# Reading a nanobody interface with stage V sporulation protein S

Target, bacterial stage V sporulation protein S: MDNEVLKVSGQSSPKLVAGAIASVVRRDGGVSVQAVGAGAVNQAVKAIAIARDYVAPNGIDLVSMPAFFKIDTDDGIKTGIRFFLEPRAPQP

Starting nanobody: EVQLQESGGGLVQAGGSLRLSCAASGSISSIAIMGWYRQAPGKQREVVAVIASSGSTFYVDSVKGRFTISRDNAKNTVYLQMNSLKPEDTAVYYCNVERDSWDGKEEWGKGTLVTVSS

The predicted pose of the binder on its target:
Amino acid sequence: MDNEVLKVSGQSSPKLVAGAIASVVRRDGGVSVQAVGAGAVNQAVKAIAIARDYVAPNGIDLVSMPAFFKIDTDDGIKTGIRFFLEPRAPQP
Amino acid sequence: EVQLQESGGGLVQAGGSLRLSCAASGSISSIAIMGWYRQAPGKQREVVAVIASSGSTFYVDSVKGRFTISRDNAKNTVYLQMNSLKPEDTAVYYCNVERDSWDGKEEWGKGTLVTVSS
Repeated sequence: MDNEVLKVSGQSSPKLVAGAIASVVRRDGGVSVQAVGAGAVNQAVKAIAIARDYVAPNGIDLVSMPAFFKIDTDDGIKTGIRFFLEPRAPQP
Repeated sequence: EVQLQESGGGLVQAGGSLRLSCAASGSISSIAIMGWYRQAPGKQREVVAVIASSGSTFYVDSVKGRFTISRDNAKNTVYLQMNSLKPEDTAVYYCNVERDSWDGKEEWGKGTLVTVSS
């Protein structure tokens, strides 16, 4: 599903964001996390790391794939990083 | 730009129930994630429950089955229904929110004290 996107700032609480990641991944099988700026990226990565611990007891091996994204605002274009989060496919 | 006011704490006997509320002032559409933390004396603040804007919820294992988080988007308010309370639940409970923005600021309330006596 492509419907839930979590926006993160440099002031975001990694544990709060991680809880949201875990809840959405368990329900939908994936989530996107968006960060603009170095501080926001730091908090997003911390949140992803915590979320892996939250979902591991459910048998979910959460992986992330970063990509650049652009947001067109009234005041110009901003470039950020979007993390696509999903369970890793099982290995034989 | 968001102010938080927690309420509903108090003294309760083990096995009892309390309902915490946290009202956020500001734009209703700007809050994506709401949650509750607690801090017991001499311990670090820990997350308790989280609710995303979609309504999906997360609970730490120690409260699973006993606590229920919910939100009322019309009132911009998050709730924590706490049942089967134990003395180990004694703490100051704080709410925290994540705005639906990339440049949000950290917002914490003053907290509300919950004391569970045996």

The site centres on a target helix carrying K15, L16, V17, G19, A20, A22, S23 and R27. Around it lie the target's E4, a loop from S9 to S13, and strand residues including K7, F69 and I71.

Numbering runs sequentially along each chain, with no antibody scheme. Every structure and outcome here is a model's prediction, not an experimental result. Substitutions are always in the nanobody, and each mutant is built on and compared with the template, the best design so far.

## 1. Positions 56 and 58

Problem: Is binding preserved, improved or reduced following S to T at position 56 and F to T at position 58?

Solution: Sharply reduced, in the prediction. In CDR2, S56 hydrogen-bonds to target S23, while F58 rests against target G19, A22 and Y54. The mutant has no reliable docking position. Losing the ring is a plausible cause, but either substitution could be responsible.

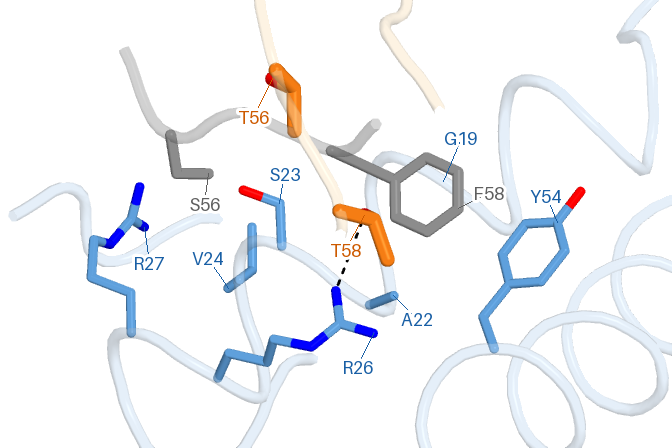
Substitutions at 56 and 58 near target G19, A22, S23 and Y54, with old side chains gray, new ones orange and target residues blue. Only one of the repeated predictions is pictured each time, with dashes for its possible hydrogen bonds; the discussion ignores those that don't recur across predictions.

## 2. Position 96

Problem: How would you characterise the outcome of N to F at position 96?

Solution: Severely impaired predicted binding. N96, in CDR3, sits against target L16, and with phenylalanine the complex becomes uncertain. A hydrophobic ring might seem to suit leucine, but there is probably no room.

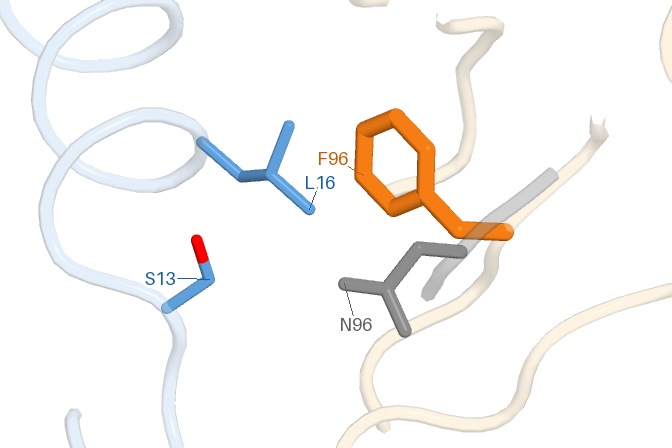
N to F at position 96, beside target S13 and L16.

## 3. Position 101

Problem: With S to K at position 101, is binding tightened or loosened?

Solution: Loosened, by the look of the model. This CDR3 serine only grazes target K7 and V8, and lysine grazes K7 and S9. Such faint contacts explain little, though a positive charge near K7 may be unwelcome.

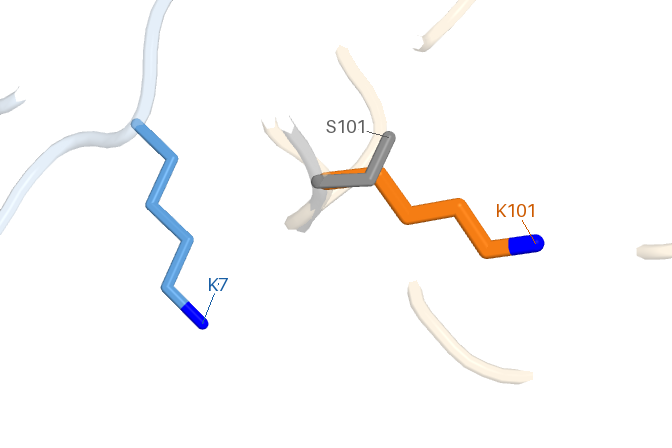
S to K at position 101, beside target K7.

## 4. Positions 33 and 52

Problem: Assume I to A at position 33 and A to L at position 52. Is binding predicted to drop?

Solution: Yes, steeply. I33, in CDR1, covers target L16, V17 and A20, while A52, in CDR2, brushes target E4, S23 and V24. No convincing complex remains. Alanine may leave a hollow, leucine may crowd the helix, or both.

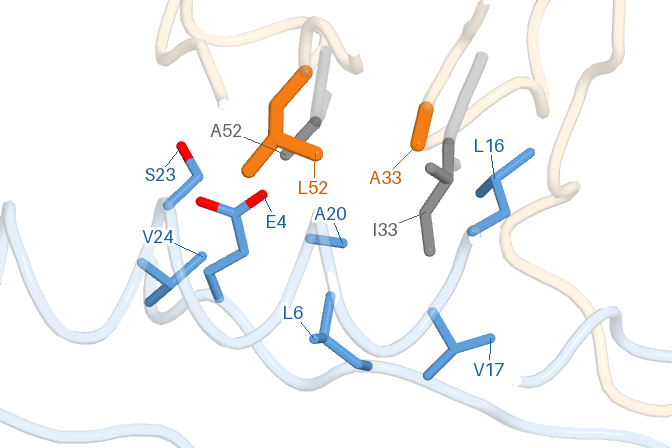
Substitutions at 33 and 52, near target L16, V17, A20 and V24.

## 5. Positions 35 and 97

Problem: Does G to D at position 35, with V to G at position 97, cost any binding?

Solution: Yes, a great deal is predicted to be lost. Both original residues lie at the fringe of target L16, and the mutant cannot be placed with confidence. Aspartate may bury a charge, while removing valine may destabilise the base of CDR3.

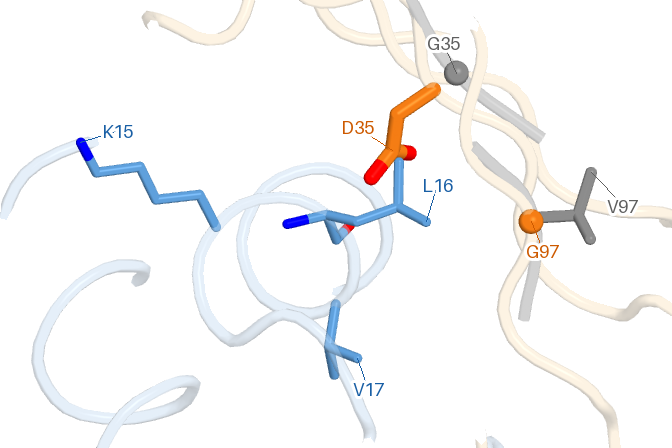
Substitutions at 35 and 97, overlaid on the template's pose near target K15, L16 and V17.

## 6. Positions 50 and 100

Problem: Is binding preserved, improved or reduced following V to P at position 50 and D to A at position 100?

Solution: Greatly reduced, the model predicts. V50 meets target L16, G19 and A20, and D100 forms a salt bridge with target K7. The mutant finds no dependable pose. Proline could distort the backbone and alanine cannot pair with lysine, but their effects are inseparable here.

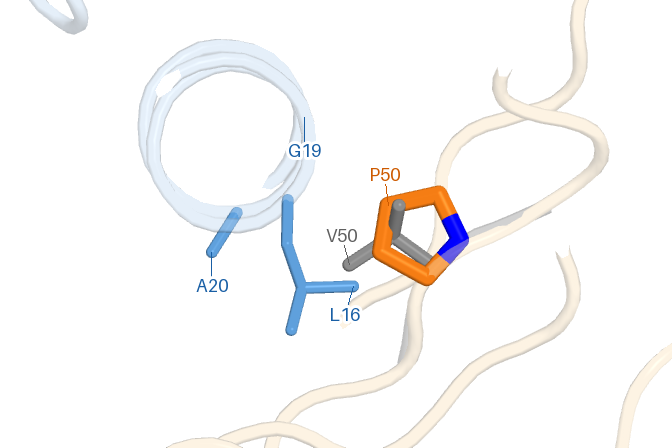
V to P at position 50, overlaid on the template's pose near target L16, G19 and A20.

## 7. Position 56

Problem: How would you characterise the outcome of S to R at position 56?

Solution: Strongly impaired predicted binding. Arginine gains salt bridges to target E4 and D28, but gives up serine's hydrogen bond to target S23 and approaches the positive target R27. The nanobody's S54 also loses a hydrogen bond to R27. Bulk and repulsion seem to outweigh the new charge pairs.

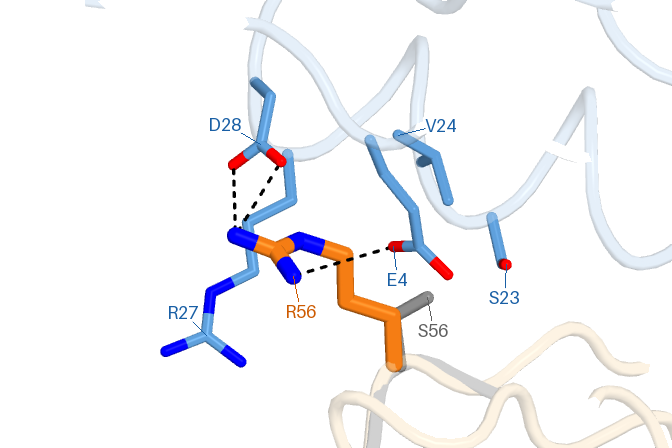
S to R at position 56, among target E4, S23, R27 and D28.

## 8. Position 33

Problem: With I to L at position 33, is binding tightened or loosened?

Solution: Loosened, going by the prediction. Leucine touches target L16, V17 and A20 just as isoleucine does, although the nanobody's E98 slips off V17. The contacts say little, but isoleucine's shape may fit this patch better.

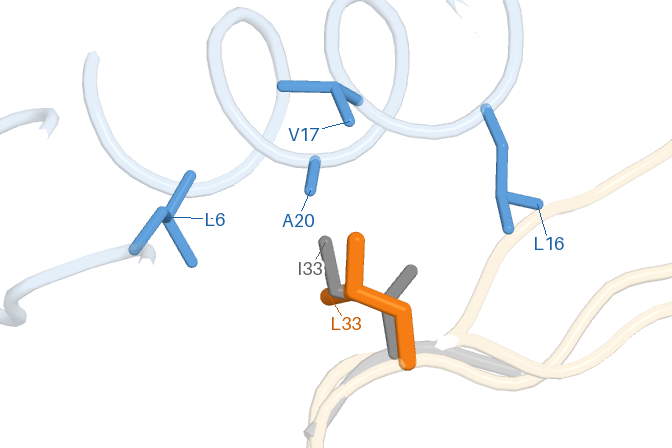
I to L at position 33, against target L16, V17 and A20.

## 9. Position 35

Problem: Assume G to R at position 35. Is binding predicted to drop?

Solution: Yes, dramatically. G35, in CDR1, just reaches target L16, and arginine alone leaves the docking unresolved. Glycine probably supplies space that a long, charged side chain would block.

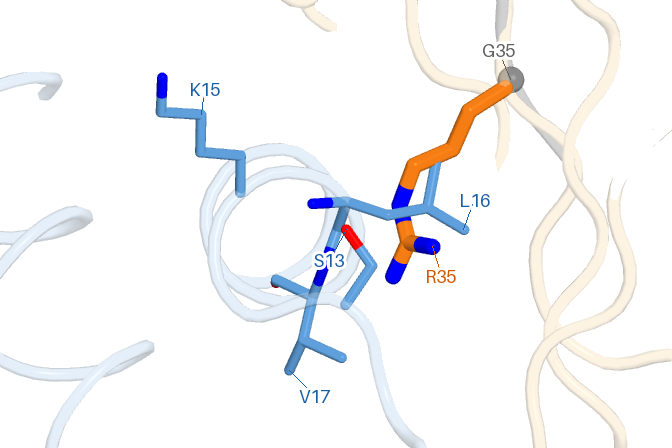
G to R at position 35, overlaid on the template's pose near target S13, K15 and L16.

## 10. Position 106

Problem: Does E to L at position 106 cost any binding?

Solution: No, predicted binding roughly holds. This CDR3 glutamate skims target Q11, and leucine makes no lasting contact, so little seems to be at stake. The template stays.

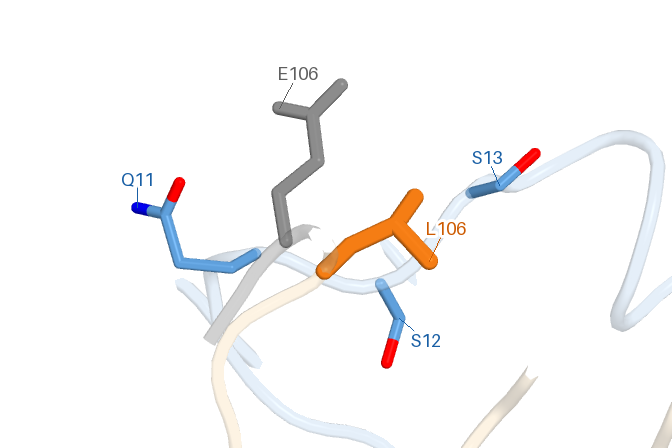
E to L at position 106, near target Q11, S12 and S13.

## 11. Positions 98 and 106

Problem: Is binding preserved, improved or reduced following E to D at position 98 and E to N at position 106?

Solution: Improved, in the prediction. D98 keeps the hydrogen bond to target S12 and packing on L16, but lets go of target V17 and the S13 backbone. N106 settles against target Q11, while the nanobody's D100 loses packing on target K7. Shorter polar side chains may suit this loop, though neither earns the credit alone. This mutant becomes the template.

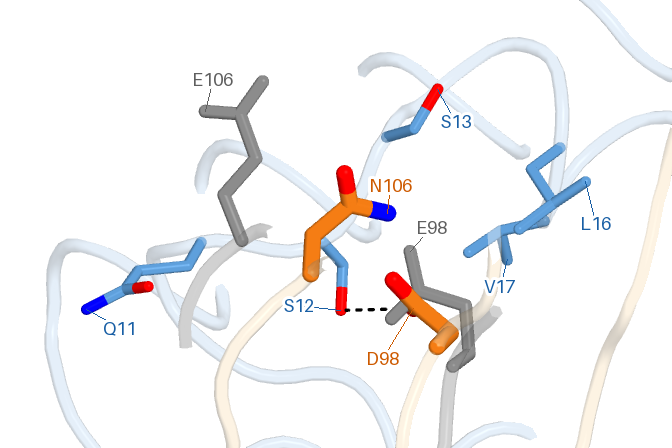
Substitutions at 98 and 106, near target Q11, S12, S13 and L16.

## 12. Positions 58 and 105

Problem: How would you characterise the outcome of F to Y at position 58 with K to R at position 105?

Solution: Impaired predicted binding. Y58 still meets target G19, A22 and Y54, and R105, like lysine, lies against target Q11. The nanobody's framework V47 loses contact with target K15, but the cause of the decline is unclear.

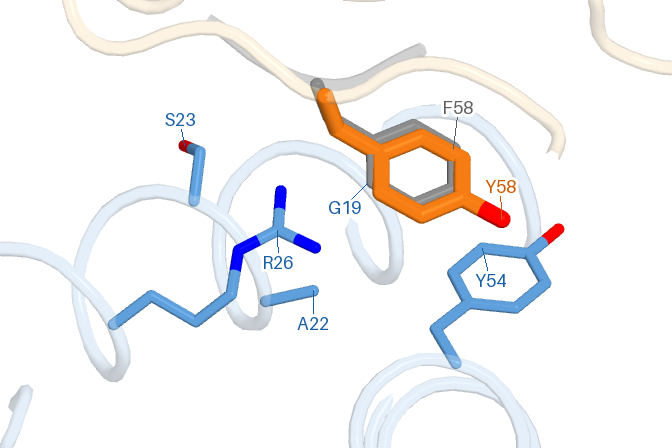
F to Y at position 58, near target G19, A22 and Y54.

## 13. Positions 34 and 58

Problem: With M to A at position 34 and F to W at position 58, is binding tightened or loosened?

Solution: Tightened, by the look of the model. Position 34 remains marginal to target L16, and W58 keeps phenylalanine's partners. N106 gains a backbone hydrogen bond to target Q11, while Y37 loses target K15 and W102 loses target A35 and a hydrogen bond to Q34. The broader ring may cover the helix better, though alanine could also contribute. Both substitutions enter the template.

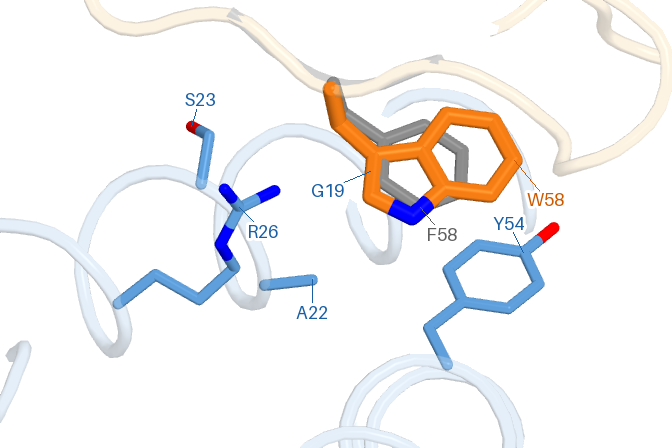
F to W at position 58, near target G19, A22 and Y54.

## 14. Positions 33 and 53

Problem: Assume I to F at position 33 and S to G at position 53. Is binding predicted to drop?

Solution: Yes, it is predicted to fall. F33 adds target L6 to isoleucine's partners, and the nanobody's G53 and S54 gain backbone hydrogen bonds to target E4. However, D98 comes away from target L16. The ring may disturb the central packing, or glycine may loosen CDR2.

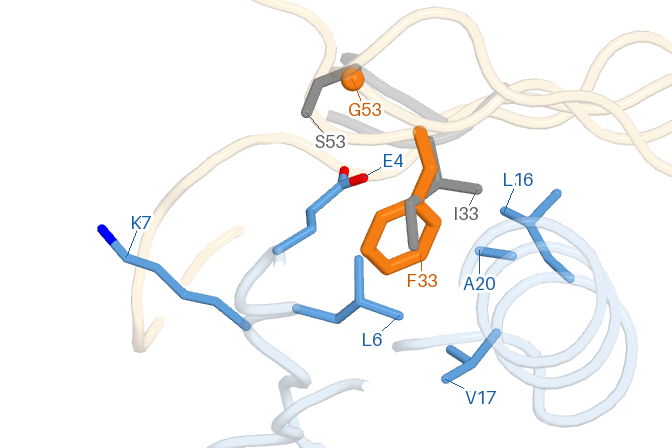
Substitutions at 33 and 53, near target E4, L6, L16 and A20.

## 15. Position 105

Problem: Does K to T at position 105 cost any binding?

Solution: No, it is predicted to stay about level. Threonine gives up lysine's packing on target Q11 and only brushes target S9, while the nanobody's S53 gains a hydrogen bond to target E4. Lysine seems dispensable, but the template is unchanged.

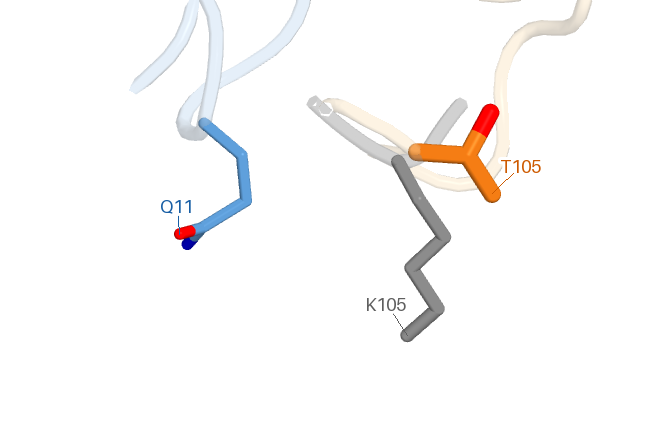
K to T at position 105, near target Q11.

## 16. Position 52

Problem: Is binding preserved, improved or reduced following A to V at position 52?

Solution: Improved, the model predicts. Alanine merely skirts target E4, A20, S23 and V24, whereas valine packs against A20. It probably fills a small hydrophobic gap, which suggests that the earlier leucine was either too large or undone by its companion substitution. V52 joins the template.

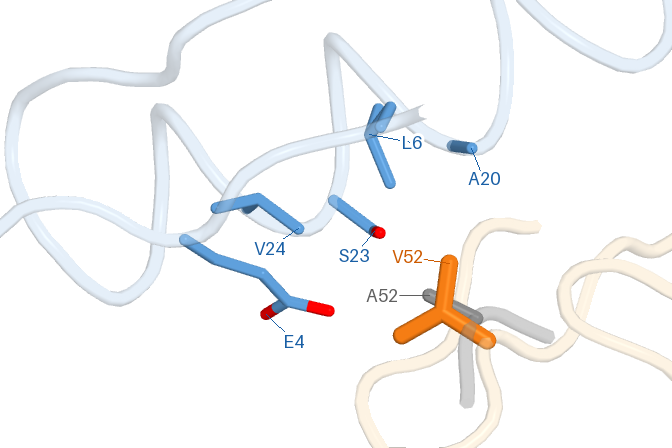
A to V at position 52, near target A20, S23 and V24.

## 17. Position 57

Problem: How would you characterise the outcome of T to N at position 57?

Solution: Essentially unchanged predicted binding. Both residues glance off target S23, and asparagine also grazes target R26. This edge of CDR2 appears tolerant, and the template keeps threonine.

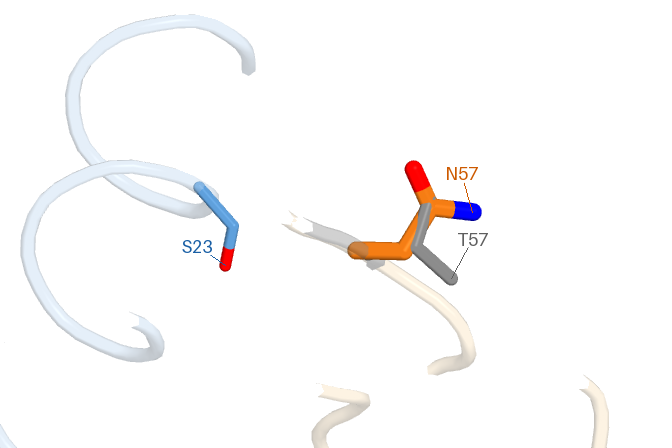
T to N at position 57, near target S23.

## 18. Positions 35 and 58

Problem: With G to V at position 35 and W to L at position 58, is binding tightened or loosened?

Solution: Much loosened, going by the prediction. G35 borders target L16, W58 covers target G19, A22 and Y54, and the mutant yields no trustworthy arrangement. Crowding at 35 and loss of the ring at 58 both fit earlier results.

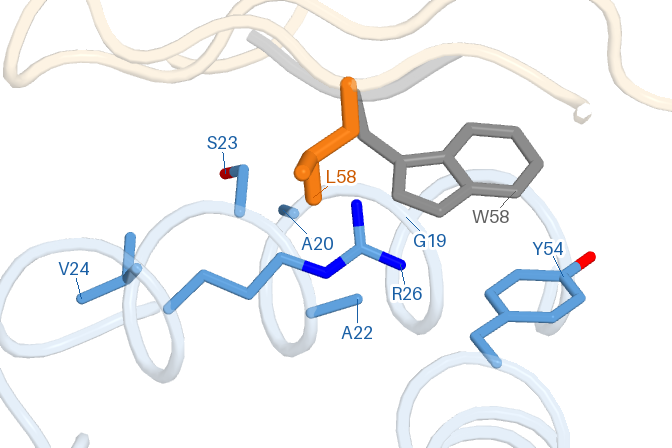
W to L at position 58, overlaid on the template's pose near target G19, A22 and Y54.

## What this target wants

The best design is mutant 16, carrying A34, V52, W58, D98 and N106. Its interface is confidently modelled, and its predicted binding is far better than the start's.

Final nanobody: EVQLQESGGGLVQAGGSLRLSCAASGSISSIAIAGWYRQAPGKQREVVAVIVSSGSTWYVDSVKGRFTISRDNAKNTVYLQMNSLKPEDTAVYYCNVDRDSWDGKNEWGKGTLVTVSS

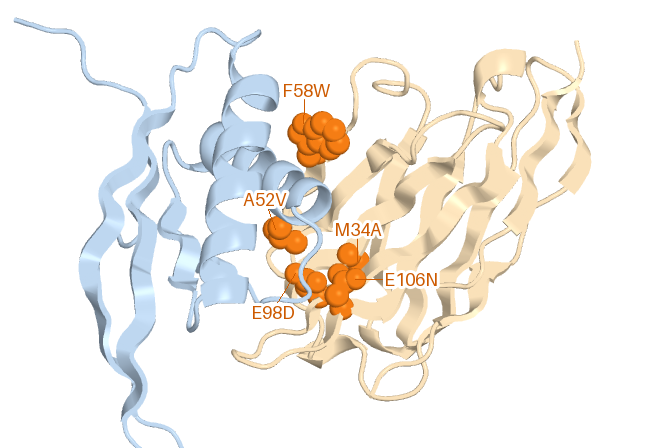
The final complex, with the target pale blue, the nanobody pale orange and side chains that differ from the start as orange spheres.

The predictions favor closely fitted hydrophobic side chains over target L16, G19 and A20: I33, V50 and V52, with compact N96 and G35 beside L16. They favor an aromatic ring at 58, with tryptophan in the best design, although that position is never changed alone.

Short polar residues line the rim: S56 at target S23, D98 at S12, N106 at Q11 and D100 at K7. The nanobody's Y37 also bonds to target S13 and the L16 backbone, and W102 lies against target K7, V36, F69 and I71, though neither is tested by substitution.

Positions 57 and 105 look more forgiving. The predictions argue against bulk at 35 or 96, replacing isoleucine at 33, and positive charge at 56 or 101. Around this helix, they favor a close fit over extra contacts.